Mutating a nanobody against the Brevibacterium head-to-tail stopper

The starting design was a nanobody of 113 residues, modelled against the head-to-tail stopper from Brevibacterium, which it met with all three CDR loops and part of its framework. All structures and binding outcomes here were computed, and none was measured. Residues are numbered sequentially along each chain, with no antibody numbering scheme.

Target sequence: MADELELFWVHKTTVRTYEGSGPFGETYAAPVDVPCFIDSTRKLVRDQTGREVVAEATIQGPVTHAAKFTPESLATINGAERTVLTVATHYSGSLGLPDHFEVTTT

Starting nanobody: QVQLQESGGGLVQAGGSLRLSCAASGNISSISIMGWYRQAPGKEREFVAAILGETLTPYADSVKGRFTISRDNAKNTVYLQMNSLKPEDTAVYYCASLGGGYWGQGTQVTVSS

Folding the sequences together gives this model.
């Protein structure tokens, strides 16, 4: 089945997946370009610690790239690195709808 | 939780037009991906159109140029304008919220020759 959502991915982000702390600070994977849709509407979200924070952007994209976007990963929007705050992957399973990811960033 | 309700289906002669509506009962974000699918008797459900935002509107090749999807975020409603209808468009049409994984109940469209 062709992915009906591919025509939506008209933007690009560069993601550096968070890998944890090392001897010299935080460690990130090599950058990967991901086709996506970026919306810069601010909204209130809860981060992984349960704190309310303001998300400055939302990124949606193909499910094949979803695992690259973990909390604290860095996504580049308009030349600035932004921190991934929340992650959702929309798997429809038996409903038969196309899958995609949705993340929010600083 | 979101409930989707389609309306506007019916019987129409070939060459005619119908406008389908899909009203959502819960909050639908303006960046939620909404879509229309259809299923004809004995066939698999197929993609018709989708919308992200107000202007990103992919269509299936079989309906491109004849069908138009739109949305009214203030009314929490998605529309499908179907023009130049053909007997091959006969199907149950379903509205879907792709981000939430919800389907509507469907509305029957029957195009007579």

The nanobody's CDR2 covered a hydrophobic patch, with Ala50, Leu52, Leu56 and Pro58 gathered around the target's helical Phe8 and, between them, reaching its Leu7, Val10 and Phe37. In CDR1, Ile33 lay against the target's Leu5, Phe8 and His100, while Ile31 rested on the target's strand residues Asp39 and Thr58 and made a backbone hydrogen bond to its Gln60.

The binder's Tyr37, Ala96, Leu98 and Trp103 surrounded the target's Leu97, which sits in a loop. The backbone of binder Gly99 bonded to target His90, and framework Phe47 leaned on target Glu4. This design was the first reference, the best so far, on which each mutant was built and against which it was judged.

The first mutant had isoleucine in place of Leu52 in CDR2, and was predicted to be a worse binder. The leucine had packed against the target's Phe8 and Phe37, but the mutant could not be placed on the target with confidence. Isoleucine is just as hydrophobic but branches nearer the backbone, so shape probably mattered here.

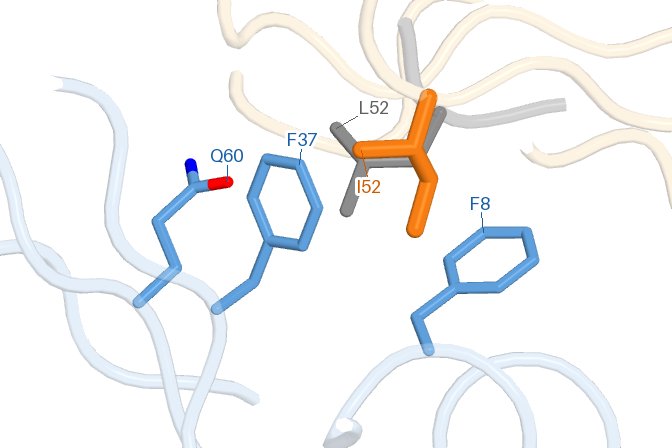
Isoleucine in place of Leu52 near target Phe8, Phe37 and Gln60, with the old side chain gray, the new one orange and target residues blue. In every panel, a dashed line is a polar contact in that particular model; a bond that most other predictions lack is treated as absent in the text.

Next came asparagine in place of Ile31, methionine in place of Leu52 and phenylalanine in place of Pro58. All told, this mutant was expected to bind more weakly. It had no reliable bound position, so its new contacts were unknown. Two of the replaced residues had touched the target's Phe8 and the third its Asp39 and Thr58, and no one mutation could be blamed.

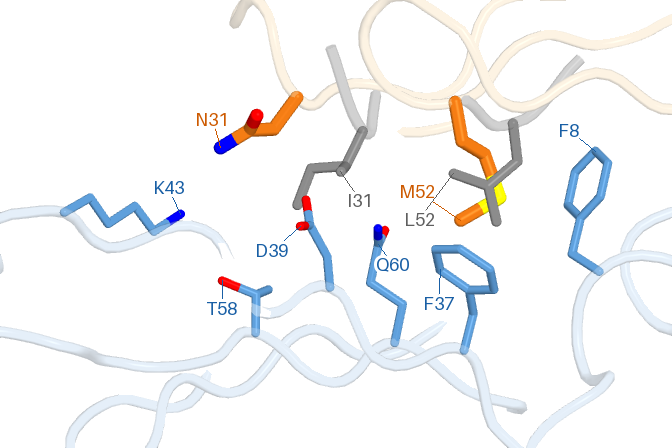
Asparagine in place of Ile31 and methionine in place of Leu52, with target Phe8, Phe37, Asp39, Thr58 and Gln60.

Threonine in place of Ile51, histidine in place of Leu52 and asparagine in place of Gly99 likely made for a looser binder than the reference. Again the modelled arrangement was uncertain. Ile51 had only grazed the target's Phe8, and Gly99 had bonded to target His90 through its backbone. A polar histidine may have suited the aromatic patch poorly, though it was not tested alone.

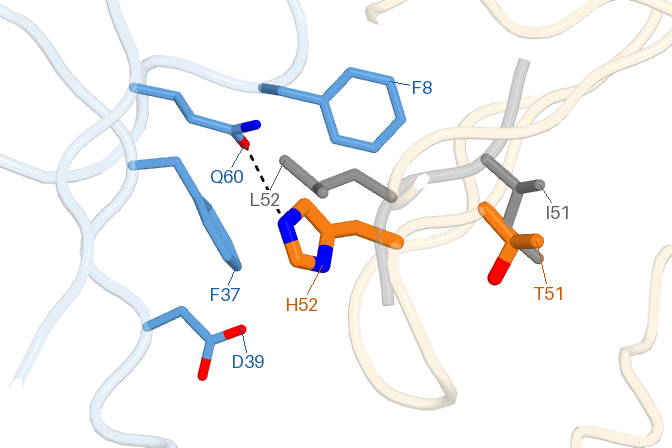
Histidine in place of Leu52 and threonine in place of Ile51, with target Phe8, Phe37, Asp39 and Gln60.

Threonine in place of Ile31, in CDR1, rendered the binder stickier toward the target in the prediction, and became the reference. It kept the packing on target Asp39 and the backbone bond to Gln60, while giving up the contact with Thr58. No new bond explained the gain, but a smaller, hydroxyl-bearing side chain plausibly sat more comfortably beside a charged aspartate.

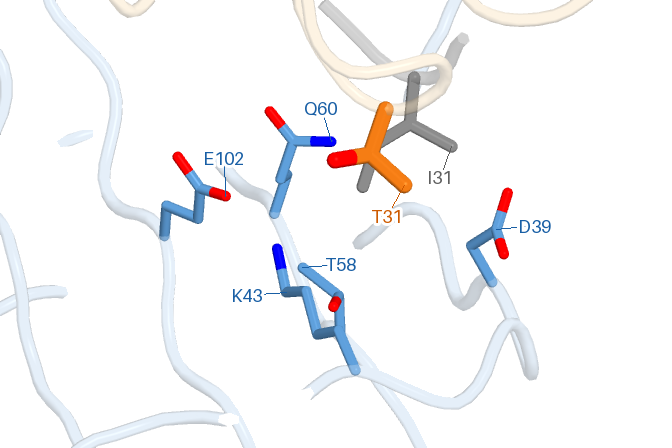
Threonine in place of Ile31, among target Asp39, Lys43, Thr58, Gln60 and Glu102.

When alanine was modelled in place of Ser97 in CDR3, the complex was destabilized. Both side chains only brushed the target's Leu97, and binder Thr31 even gained a hydrogen bond to target Glu102. The contacts did not account for the loss.

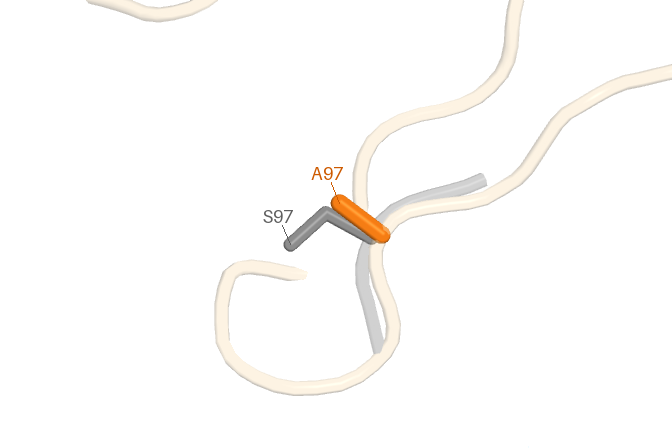
Alanine in place of Ser97, with no target residue close enough to be drawn.

Asparagine in place of both Leu52 and Leu56, with alanine in place of Gly101, gave a poorer predicted binder. Asn52 still lay on the target's Phe8 and Phe37, but Asn56 lost the leucine's packing on that pair and only skimmed Leu7, Phe8 and Val10. Ala101 reached target Ser92, and gains elsewhere included a bond from binder Tyr37 to target Glu4. Putting two amides on an oily surface probably cost more than these additions repaid.

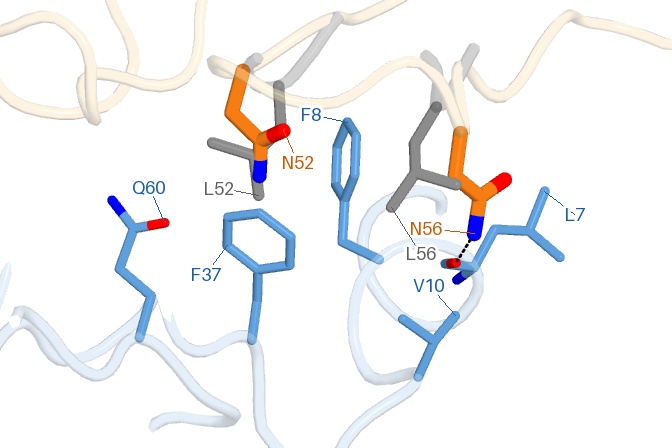
Asparagine in place of Leu52 and Leu56, with target Leu7, Phe8, Val10, Phe37 and Gln60.

The mutant with proline in place of Ala96, at the base of CDR3, was computed to bind more weakly. Proline packed on the target's Leu97 as alanine had, and binder Thr31 regained target Thr58, so the contacts offered no explanation. Proline restricts the backbone and removes its amide hydrogen, which may have been awkward where the loop leaves the framework.

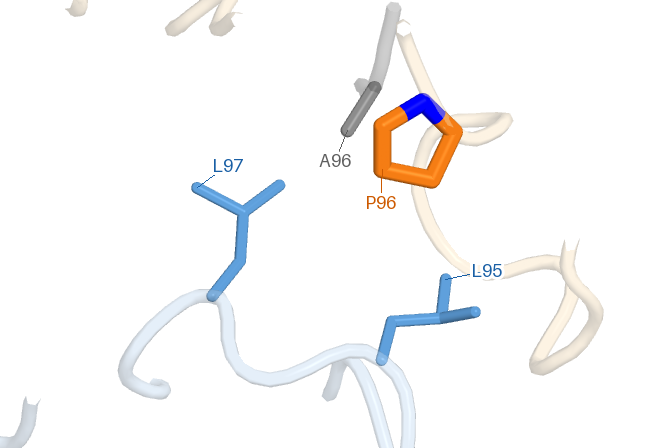
Proline in place of Ala96 beside target Leu95 and Leu97, with the old binder laid onto the new pose.

Three CDR3 mutations followed, phenylalanine in place of Leu98, asparagine in place of Gly99 and alanine in place of Gly101, and together they likely made a far tighter binder. Phe98 covered the target's Leu5, Leu97 and Pro98, where the leucine in the reference had engaged only the first two. Asn99 packed on target His90 and hydrogen-bonded to Gln60, His90 and Glu102, whereas glycine had offered only its backbone. Ala101 again met target Ser92.

Elsewhere, binder Ile33 reached target Gln60, Tyr37 bonded to target Glu4, and the Gly100 backbone bonded to target His90. A broad ring on a hydrophobic surface and an amide among polar groups both made chemical sense, but the credit belonged to the set, especially as Asn99 and Ala101 had each appeared in an unsuccessful mutant. All three were carried into the new reference.

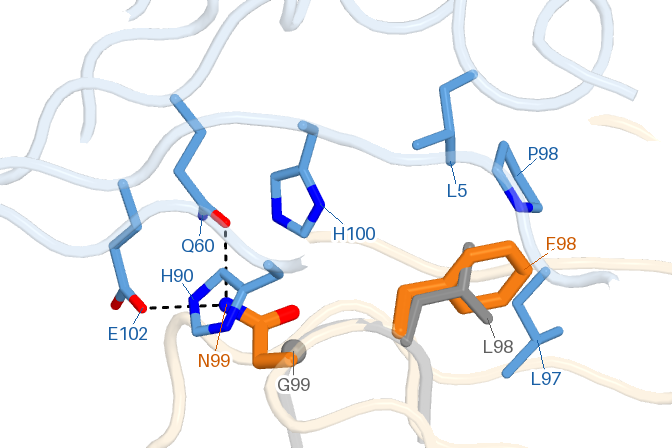
Phenylalanine in place of Leu98 and asparagine in place of Gly99, with target Leu5, Gln60, His90, Leu97, Pro98, His100 and Glu102.

Serine in place of Thr55, in CDR2, left the binder about as sticky as before in the model. Neither residue made a lasting contact with the target, so losing a methyl group presumably mattered little. The reference kept its threonine.

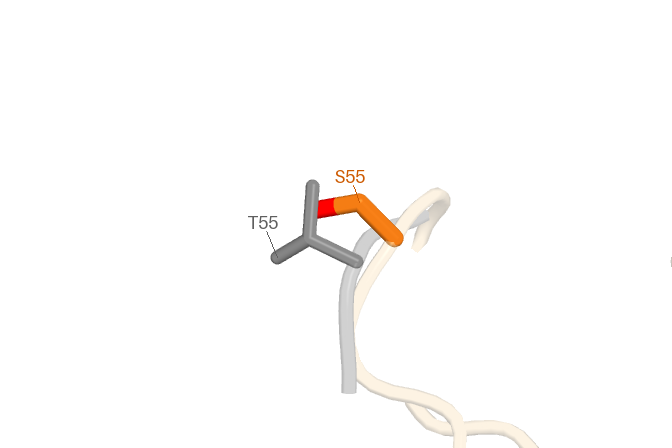
Serine in place of Thr55, with no target residue within drawing range.

When glycine was modelled in place of Ser97, the complex was stabilized, and this mutant became the reference. Glycine, like serine, hardly met the target's Leu97, and the differences lay elsewhere. Binder Ser30 gained hydrogen bonds to target Asp39 and Thr41, the backbone bond to target His90 passed from binder Gly100 to Asn99, and Ala101 left target Ser92. Since alanine had fared worse here, albeit in an earlier reference, glycine's backbone freedom may have let CDR3 settle better.

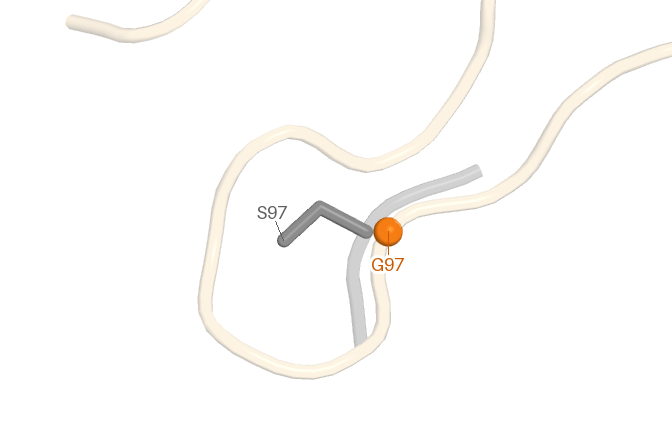
Glycine in place of Ser97, with no target residue near enough to appear.

Threonine in place of Phe98 produced a far worse predicted binder. The ring had spanned the target's Leu5, Leu97 and Pro98, and without it no trustworthy bound arrangement emerged. A short, polar side chain presumably could not cover that surface. As a lone mutation, this pointed directly to the importance of binder position 98.

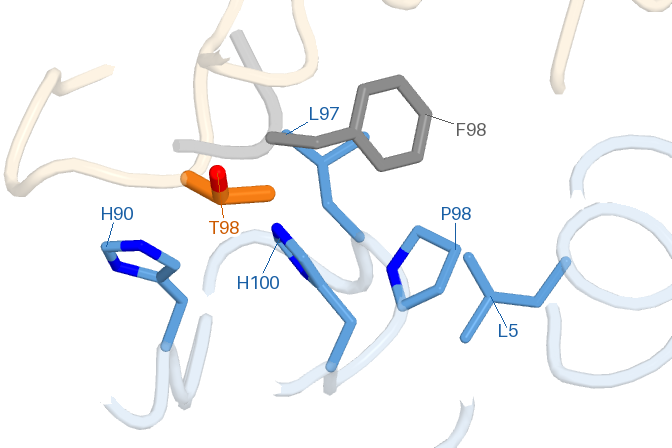
Threonine in place of Phe98, with target Leu5, His90, Leu97, Pro98 and His100.

Another mutant carried aspartate in place of Ser32, serine in place of Thr55 and asparagine in place of Gly100. Overall, it was expected to bind much as the reference did, and was not kept. Positions 32 and 55 had no persistent target contact before or after, and Asn100 lost glycine's faint touch on target His90. Binder Ile33 left target Gln60, and Tyr102 lost its bond to the target's Tyr91 backbone and its packing on Ser92, apparently at little net cost.

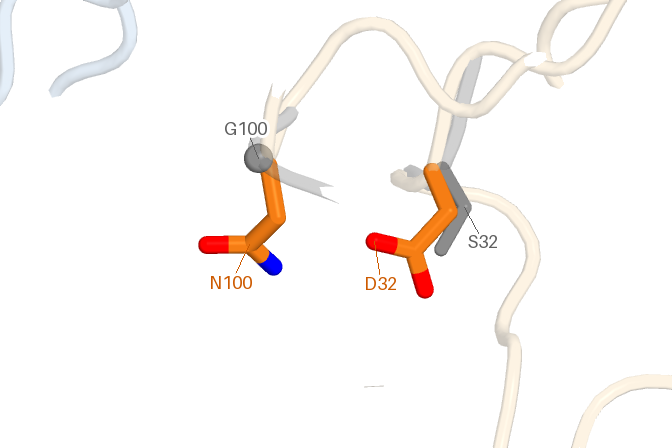
Asparagine in place of Gly100 and aspartate in place of Ser32, with no target residue close enough to be drawn.

Serine in place of Thr55, now tried alone alongside Gly97, likely made the binder neither tighter nor looser. The position still made no steady contact with the target. The backbone bond from binder Asn99 to target His90 dropped out without evident penalty, and the reference stood.

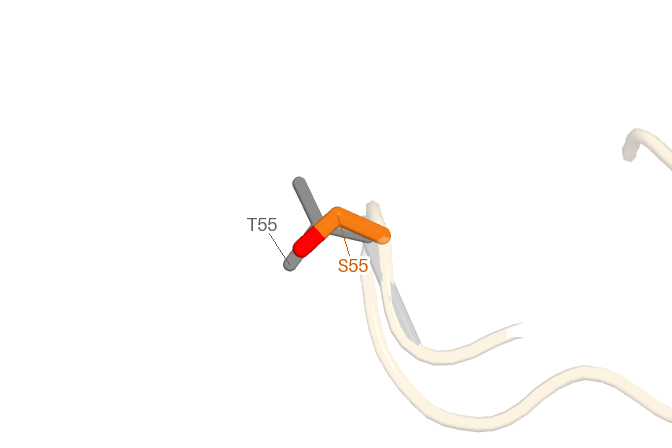
Serine in place of Thr55 in the Gly97 design, with no target residue in range.

Valine in place of both Leu52 and Phe98, with methionine in place of Tyr102, rendered the binder far less sticky in the prediction. The mutant could not be confidently positioned. The valines shortened side chains on two hydrophobic patches, at target Phe8 and Leu97, and methionine removed a tyrosine that had bonded to the target's Tyr91 backbone and packed on its Ser92, Leu95 and Leu97. Any of these could have contributed.

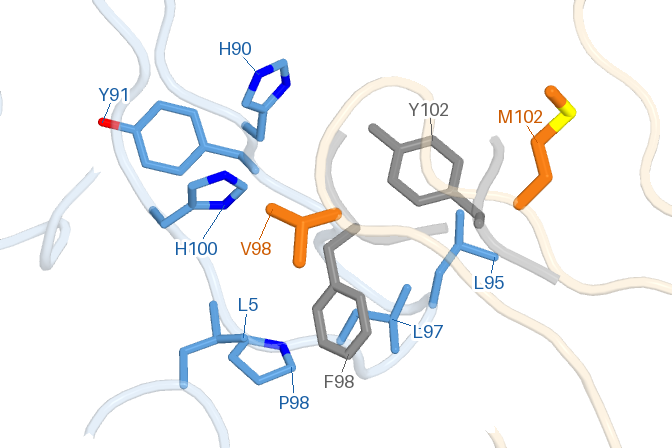
Valine in place of Phe98 and methionine in place of Tyr102, laid onto the earlier design's pose, with target Leu5, His90, Tyr91, Leu95, Leu97 and Pro98.

When proline was modelled in place of Leu52, the complex was greatly destabilized. Proline still touched the target's Phe8 and Phe37, but binder Ser30 lost its bonds to target Asp39 and Thr41, and Tyr102 lost its bond to the target's Tyr91 backbone. New bonds from binder Ser29 to target Lys43 and from Thr31 to target Glu102 did not compensate. The rigid ring may have distorted CDR2 and shifted how the nanobody sat.

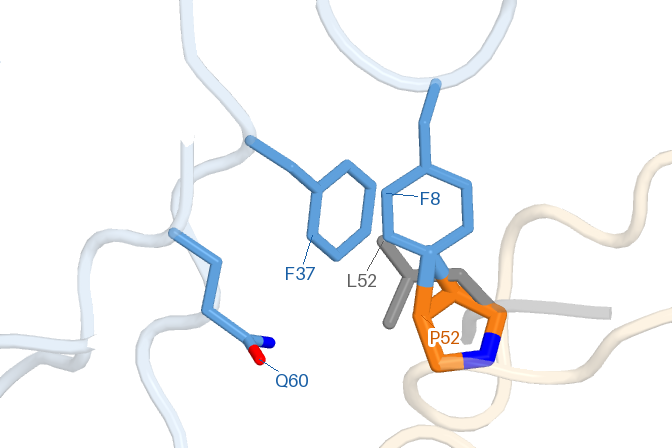
Proline in place of Leu52, with target Phe8, Phe37 and Gln60.

Serine in place of each of Gly97, Asn99 and Gly100 made a much worse predicted binder. Ser99 retained the packing and backbone bond at target His90 but lost asparagine's bonds to target Gln60, His100 and Glu102, probably because it was too short. Ser97 barely reached the target and Ser100 had no steady contact. Binder Ser30 and Tyr102 also lost their hydrogen bonds, while Thr31 and Ala101 picked up target Glu102 and Ser92, respectively. Since this mutant also undid the favorable Gly97, position 99 could not take all the blame.

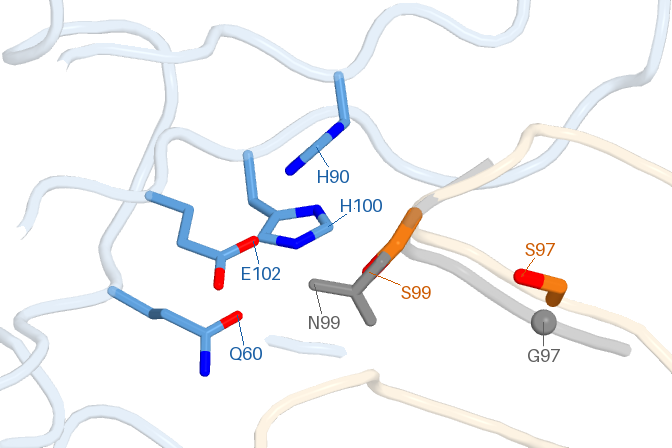
Serine in place of Asn99 and Gly97, with target Gln60, His90, His100 and Glu102.

The best design overall was therefore the reference carrying Thr31, Gly97, Phe98, Asn99 and Ala101. It was predicted to bind far better than the starting nanobody, with a confidently modelled interface.

Final nanobody: QVQLQESGGGLVQAGGSLRLSCAASGNISSTSIMGWYRQAPGKEREFVAAILGETLTPYADSVKGRFTISRDNAKNTVYLQMNSLKPEDTAVYYCAGFNGAYWGQGTQVTVSS

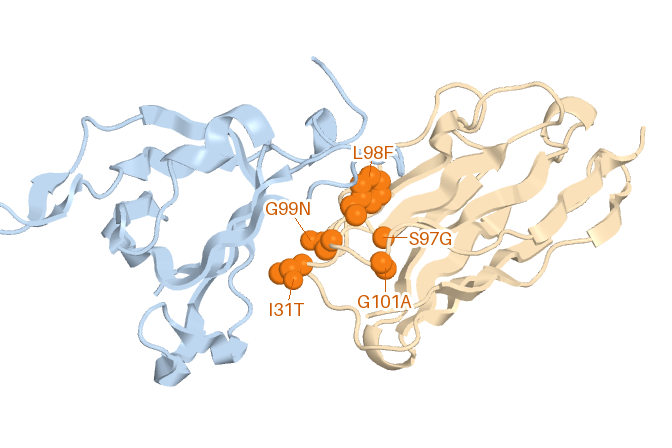
The whole final complex, with the target pale blue, the binder pale orange and the side chains that differ from the start as orange spheres.

The predictions favored a binder that covered two hydrophobic patches and satisfied the polar residues nearby. Around the target's Phe8 and Phe37, they favored keeping the binder's Leu52 and Leu56, supported by Ile33, Ala50 and Pro58. Every mutant that replaced Leu52 did worse, although only isoleucine and proline were tested alone. Over the target's Leu5, Leu97 and Pro98, they favored a large hydrophobic side chain at binder position 98, with phenylalanine in the best design and Tyr37, Ala96, Tyr102 and Trp103 also enclosing target Leu97.

On the polar surface, they favored asparagine at binder position 99 to reach the target's Gln60, His90, His100 and Glu102, and threonine at 31 beside target Asp39, with Ser30 bonding alongside. Glycine was preferred at binder position 97, while 32, 55 and 100 seemed to tolerate the changes in the neutral mutants. The predictions argued against proline at binder positions 52 and 96, and against short or polar side chains on either hydrophobic patch.